Client: Which surface does this minibinder cover on its target, the NFACT RNA-binding domain-containing protein?

Target: MKPREFVLSTETKIFLGKDENSNDELMKKFKGKENVILHTVAPGSPFCVIEKLNPTKEEVYEAGTFCALKSQDWRDNKRDIKMHIFTGRDTKKTLFLKPGSWKLKNTPKEIVIKKKDILSLGGKSKK

Starting binder: SDEDIDVDAVVLKRDKNGRYYLVEKATGKIFPLIFDRGRWYAITPSGKVIPVSNAVVEMLEDAQ

Predicted complex (target, then binder):
């Protein structure tokens, strides 16, 4: 299954995994690269990859809002969502990991995506 | 244990009889691969037989 694509307000493209297979496809493509990747701290998150290098803090936050909107933590709790931020250089796929599972070489940075911003995004352009 | 090895740290190879195996780049450790009933397995240096997902095998094949 192919990853989802979205475009940020700056016209920057982002990719979100839909399932374990598309998460693996996405993460394989960006493994070892400097692209910023986001995933909720809680389980049940898509991997979110920002296509351009060196995104602004605002772009990272907006990508995080898309990631949070599609996460299990958001579906279950409708709260502020903690987000891990890392790059493709930080990722490991060890030989015996299950499909969709990835490890990090280092402790990732964290940010918080505010509930109000997730609600705002979720209310736009619904069809 | 040998089970925390990144796919980037190994090379997929084939012996003269067509059998696949992995070689850890840093150590030369060998993990024979077997394909049984539609699934891949690796044999660790300690002798354990551990499943390897098709996604991992595909990543190793693509790195050729």
């Amino acid at each position: 299954m192919k990853p989802r694509e979205f475009v940020l307000s700056t016209e920057t493209k982002i990719f979100l995994g839909k399932d374990e297979n598309s998460n693996d496809e996405l993460m394989k493509k960006f493994k070892g690269k400097e692209n910023v990747i986001l995933h909720t701290v809680a389980p049940g998150s898509p991997f979110c990859v920002i296509e351009k290098l060196n995104p602004t803090k605002e772009e990272v936050y907006e990508a995080g809002t898309f990631c949070a909107l599609k996460s299990q933590d958001w579906r279950d709790n409708k709260r502020d969502i903690k987000m891990h931020i890392f790059t493709g250089r930080d990722t490991k796929k060890t030989l015996f990991l299950k499909p969709g599972s990835w490890k990090l070489k280092n402790t990732p940075k964290e940010i918080v995506i505010k509930k109000k911003d997730i609600l705002s995004l979720g209310g736009k352009s619904k069809k | 244990s040998d089970e925390d090895i990144d796919v980037d740290a190994v090379v997929l190879k084939r012996d003269k009889n067509g059998r696949y195996y992995l070689v850890e780049k840093a150590t030369g450790k060998i993990f024979p691969l077997i394909f049984d009933r539609g699934r891949w397995y690796a044999i660790t240096p300690s002798g354990k037989v551990i499943p390897v997902s098709n996604a991992v095998v595909e990543m190793l094949e693509d790195a050729q």

Consultant: Mostly a lysine-rich loop. The target's Leu95 and Phe96 offer a hydrophobic patch, with Lys92, Lys93 and Lys103 on either side. The site also takes in the target's Lys31 and its helical Asp24 and Lys28. Every structure and effect on binding here is computed rather than measured, reflecting how a predicted interface is judged. Each substitution goes into the incumbent, the best binder so far.

Client: Is the D4P variant a weaker or stronger partner for the target?

Consultant: Weaker, the prediction says. The binder's loop residue Asp4 forms a salt bridge with the target's Lys103. Proline removes the charge and restricts the backbone, and either could explain why the variant has no reliable placement. The starting design stays.

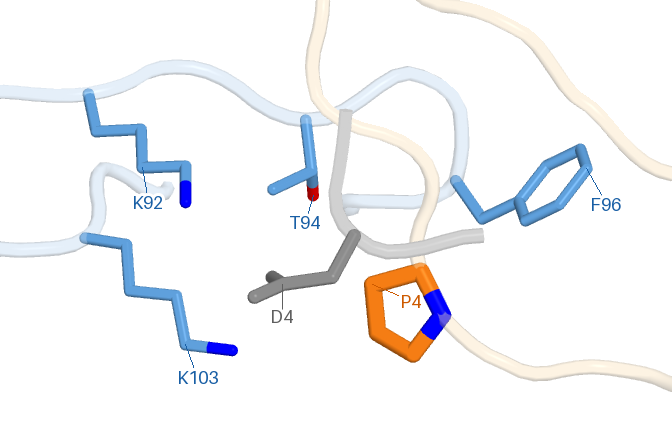
D4P near the target's Lys92, Thr94, Phe96 and Lys103, with the old side chain gray, the new one orange and target residues blue. The close-ups each come from a single predicted structure, whose polar contacts are dashed; the text counts only contacts that most of the models share.

Client: Is binding impaired by L60I?

Consultant: Not at all; it's predicted to be greatly enhanced. Leu60, in the binder's helix, has no steady target contact, while isoleucine just grazes the target's Leu95. Moving the side-chain branch may improve local packing, though so faint a contact hardly explains the gain. L60I is carried forward.

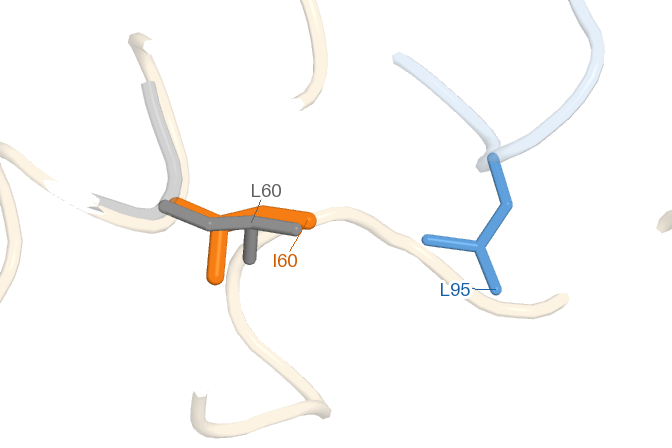
L60I beside the target's Leu95.

Client: Is binding lost with D8Q?

Consultant: Yes, predicted binding declines sharply. The binder's loop residue Asp8 pairs with the target's Lys31. Glutamine can hydrogen-bond but is neutral, and the variant's position on the target becomes uncertain, suggesting that the charge matters.

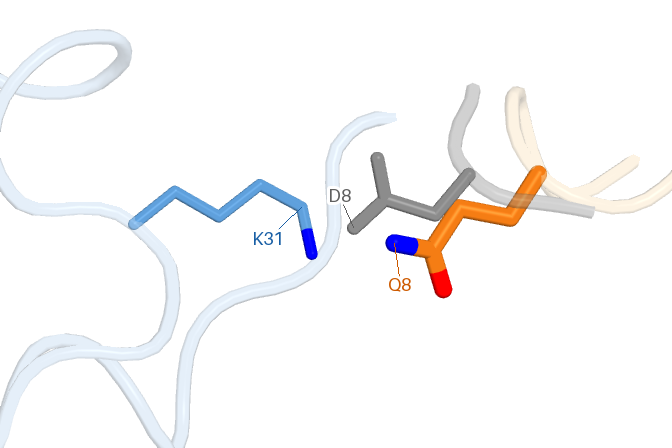
D8Q beside the target's Lys31.

Client: Is V10F a stronger or weaker binder than the incumbent?

Consultant: Much weaker, as modelled. Val10, on the binder's first strand, lightly brushes the target's Leu95. With phenylalanine no convincing complex emerges; the ring may need more room than this spot offers.

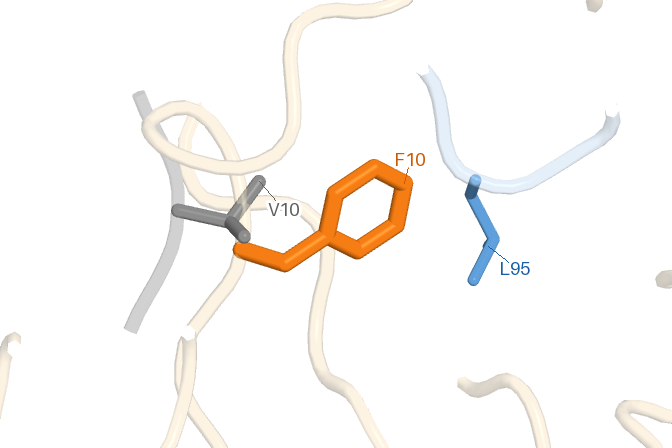
V10F beside the target's Leu95.

Client: Does V7W make a weaker or stronger partner?

Consultant: Far weaker, it appears from the prediction. The binder's loop residue Val7 rests against the target's Lys93, and their backbones share a hydrogen bond. Tryptophan leaves the docking unresolved, perhaps because its bulk prevents that close approach.

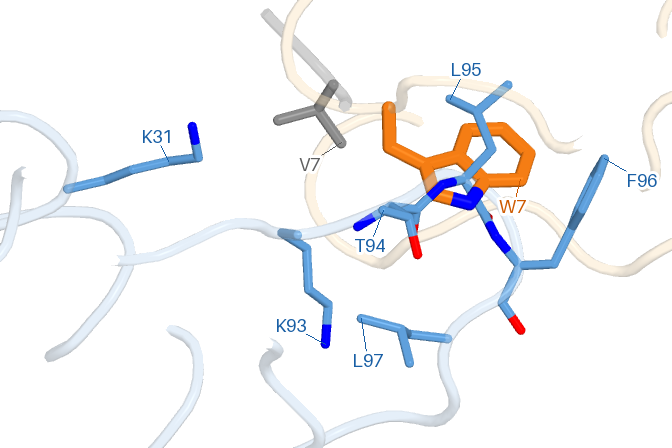
V7W laid onto the earlier design's pose, with the target's Lys31, Lys93, Leu95 and Phe96.

Client: Does M59K impair binding?

Consultant: Yes, severely, by the computation. Met59, in the binder's helix, lies against the target's Asp24, Lys28, Lys93 and Trp102. Lysine would replace a flexible nonpolar group with a positive charge near those lysines, a plausible reason the variant cannot be placed with confidence.

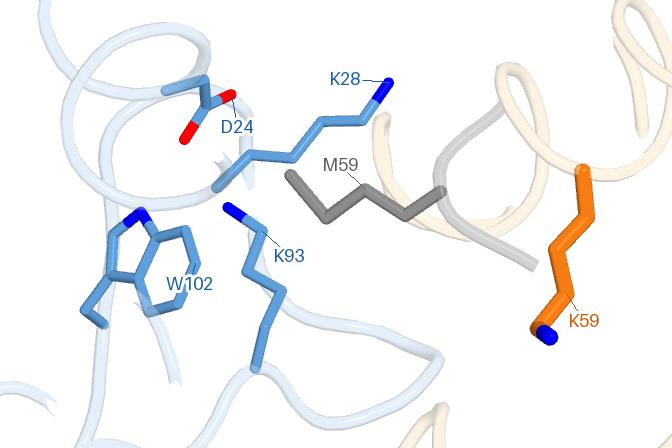
M59K laid onto the earlier design's pose, with the target's Asp24, Lys28, Lys93 and Trp102.

Client: Is binding lost in the D2L trial?

Consultant: Yes, a steep decline is expected. Asp2, in the binder's opening loop, only skims the target's Phe96, yet leucine yields no dependable complex. That contact doesn't explain the result, although losing a negative charge near a lysine-rich surface could contribute.

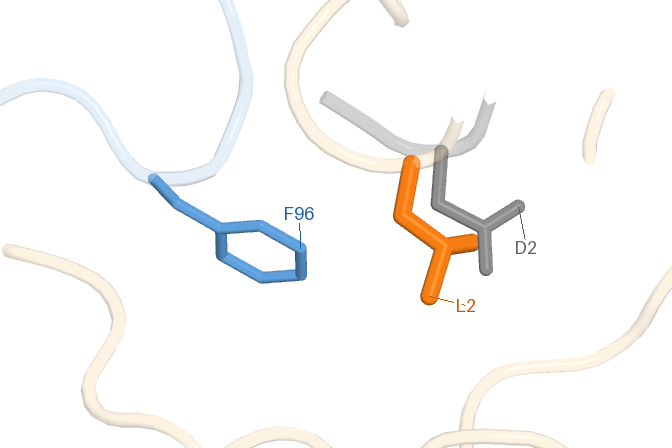
D2L beside the target's Phe96.

Client: Is V10Y stronger or weaker than the incumbent?

Consultant: Much weaker in the prediction. Valine's light touch on the target's Leu95 gives way to an uncertain arrangement, as it does with phenylalanine. An aromatic ring seems unsuitable on this part of the binder's strand, with or without a hydroxyl.

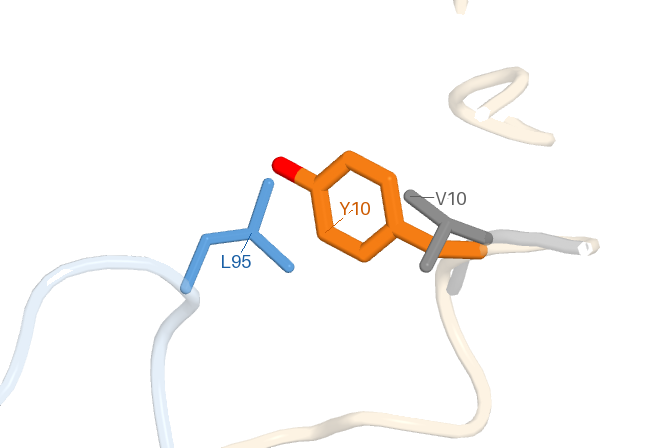
V10Y laid onto the earlier design's pose, with the target's Leu95.

Client: Is the M59R variant a weaker or stronger partner?

Consultant: Far weaker, computationally, with no trustworthy binding geometry. Arginine could in principle pair with the target's Asp24 or stack on its Trp102, both of which methionine touches. Since lysine fares badly too, repulsion from the target's Lys28 and Lys93, or lost nonpolar packing, probably outweighs those opportunities.

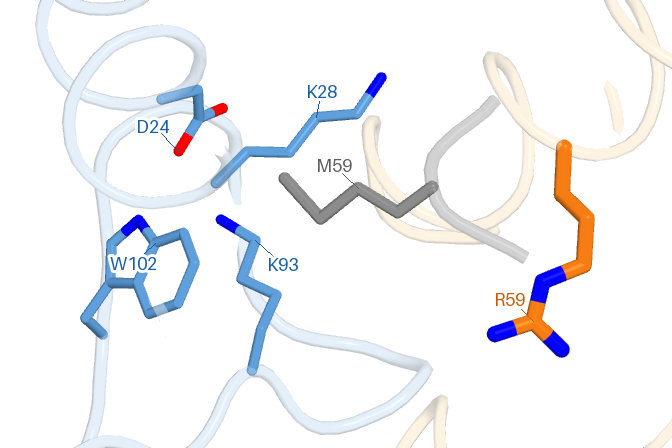
M59R laid onto the earlier design's pose, with the target's Asp24, Lys28, Lys93 and Trp102.

Client: Is binding impaired by V10T?

Consultant: Yes, modelled binding is badly impaired, and the docking is again unclear. Threonine is about valine's size but puts a hydroxyl in place of a methyl near the target's Leu95. Bulk alone therefore can't explain the results at binder position 10, which seems to need both compactness and nonpolar character.

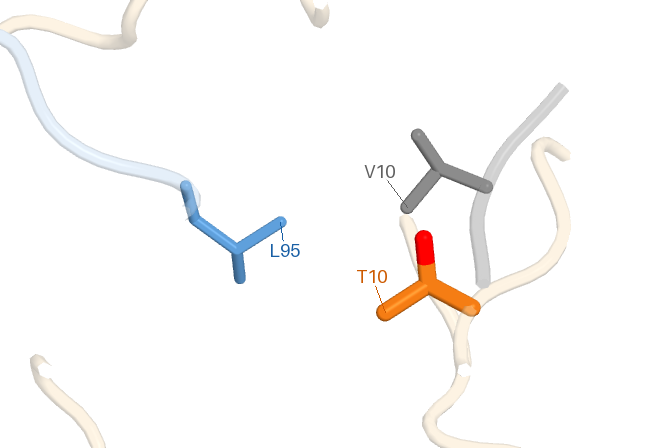
V10T beside the target's Leu95.

Client: Does I5L cost any binding?

Consultant: Yes, predicted binding falls a long way. The binder's loop residue Ile5 nestles against the target's Leu95 and makes a backbone-to-backbone hydrogen bond with it. Leucine keeps both interactions, so the contacts leave this loss unexplained.

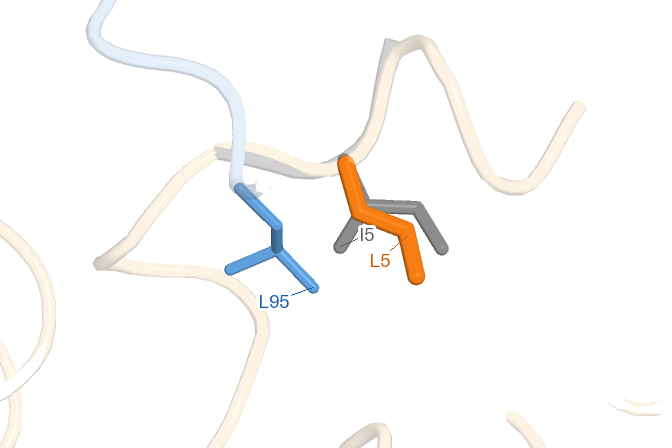
I5L beside the target's Leu95.

Client: Does P51I bind more strongly or weakly than the incumbent?

Consultant: Far more weakly, as computed. Pro51, on the binder's fifth strand, has only marginal contact with the target's Phe96, and the isoleucine variant finds no clear placement. Proline's rigidity may help orient the neighbouring binder residues toward that ring.

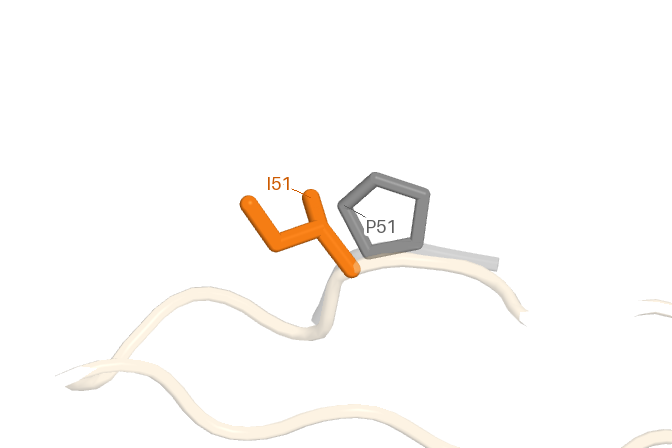
P51I, with no target residue close enough to be drawn.

Client: Is I50V a weaker or stronger partner for the target?

Consultant: Stronger, the prediction suggests. On the binder's fifth strand, both isoleucine and valine sit against the target's Phe96. Valine is one carbon smaller and may let the ring settle more comfortably, though the contacts show no difference. I50V joins L60I in the incumbent.

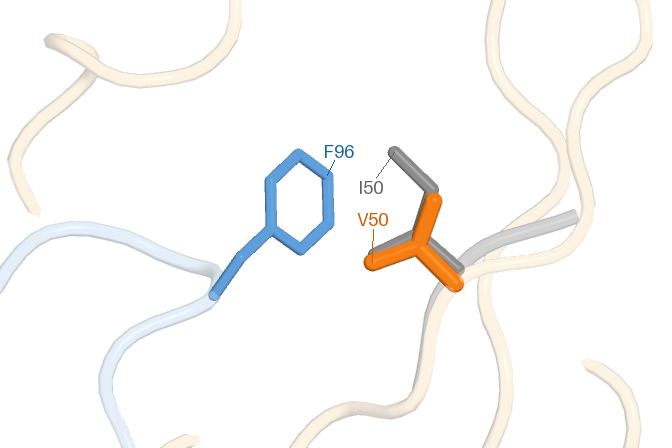
I50V beside the target's Phe96.

Client: Is binding impaired by A55S?

Consultant: No, it's enhanced in the model. Ala55, in the binder's helix, scarcely reaches the target's Asp24, whereas serine hydrogen-bonds to it. Giving that carboxylate a partner with little added bulk is the likely benefit. A55S is carried forward too.

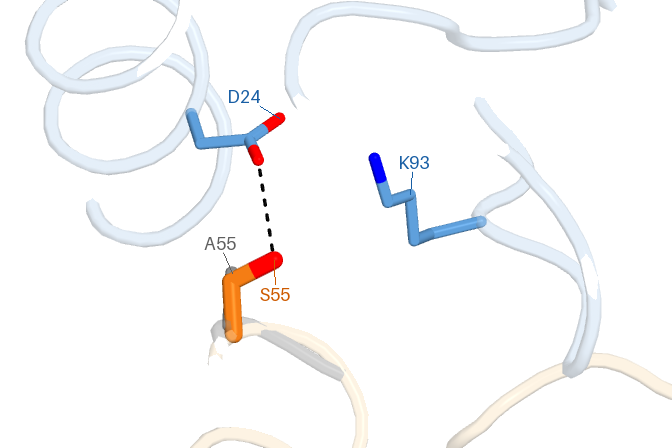
A55S with the target's Asp24 and Lys93.

Client: Is binding lost with F31D?

Consultant: Yes, it's expected to decline. Phe31, on the binder's third strand, grazes the target's Phe96, while aspartate makes no lasting contact. Elsewhere, the binder's Glu3 loses backbone hydrogen bonds to the target's Thr94 and Lys103, and the binder's Asp6 loses its salt bridge to the target's Lys31. The binder's Val7 and Val52 gain packing against the target's Thr94 and Leu95 respectively, apparently too little to compensate. The binder's ring may help support the interface indirectly.

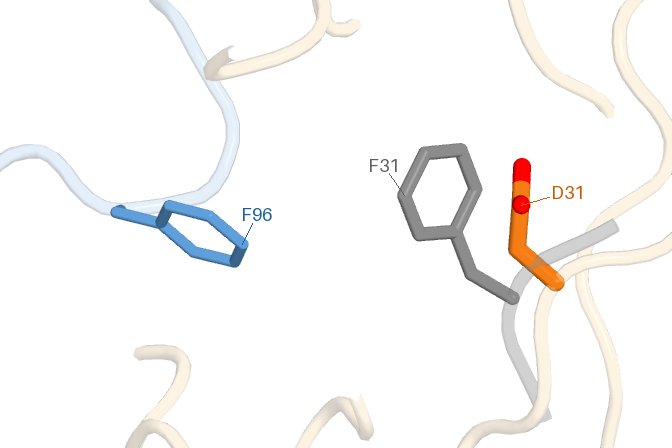
F31D beside the target's Phe96.

Client: Is D62E a stronger or weaker binder than the incumbent?

Consultant: Neither; it's predicted to be about on par. Either acid reaches from the binder's helix to form a salt bridge with the target's Lys28, which probably matters more than side-chain length. Aspartate's packing against that lysine goes, and the binder's Glu58 comes near the target's like-charged Glu25, with no clear net effect. The incumbent keeps Asp62.

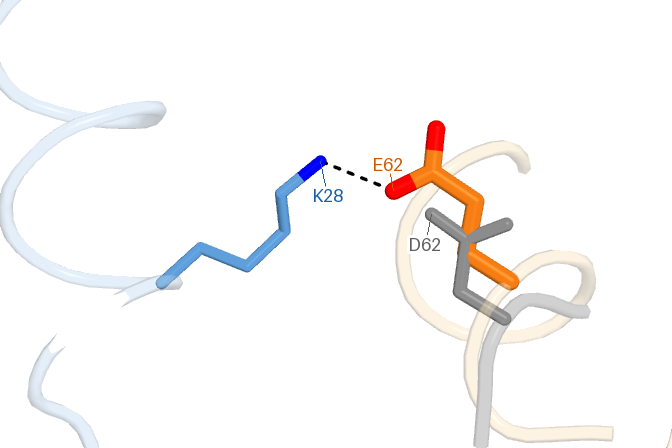
D62E beside the target's Lys28.

Client: Is the V52F variant a weaker or stronger partner?

Consultant: Weaker, it appears from the model. The binder's loop residue Val52 leans on the target's Phe96, and phenylalanine reaches the target's Leu95 as well. The binder's Asp8 also gains packing against the target's Lys31. But the binder's Val10 and Val50 lose their packing against the target's Leu95 and Phe96 respectively, so the larger ring seems to displace useful neighbours.

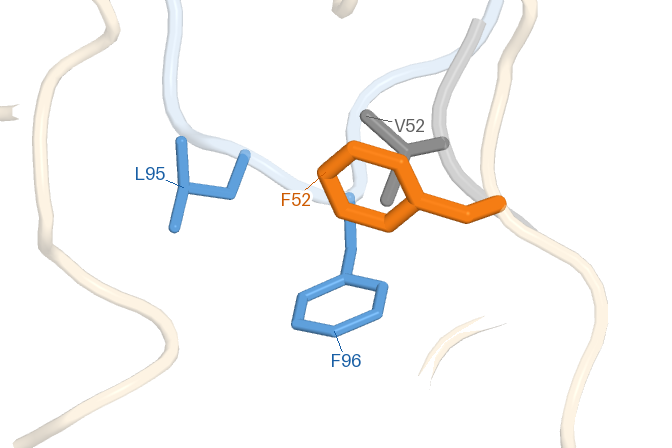
V52F with the target's Leu95 and Phe96.

Client: Which design comes out best overall?

Consultant: The one carrying I50V/A55S/L60I. Its interface is modelled with confidence, and it is predicted to bind far better than the start.

Its sequence: SDEDIDVDAVVLKRDKNGRYYLVEKATGKIFPLIFDRGRWYAITPSGKVVPVSNSVVEMIEDAQ

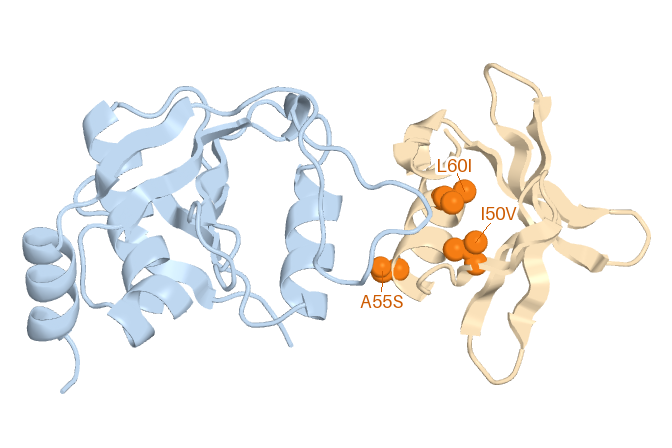
The whole final complex, with the target pale blue, the binder pale orange and the side chains of I50V/A55S/L60I as orange spheres.

Client: What does this target want from a binder?

Consultant: The predictions favor an acidic loop running along the target's lysines. The binder's Asp4 pairs with the target's Lys103, and the binder's Asp6 and Asp8 with the target's Lys31. Within that loop, Ile5 and Val7 bond backbone to backbone with the target's Leu95 and Lys93.

Around the target's Leu95 and Phe96, they favor compact nonpolar side chains: valine at binder positions 10, 50 and 52, and isoleucine at 60. On the binder's helix, they favor serine at 55 for the target's Asp24, methionine at 59, and either acid at 62 for the target's Lys28.

In the binder, they argue against aromatic bulk at 7, 10 or 52, polarity at 10, positive charge at 59, and removing the acids at 2, 4 or 8. They also favor keeping its Ile5, Phe31 and Pro51: even a conservative swap, or a change at a residue that hardly meets the target, can cost predicted binding.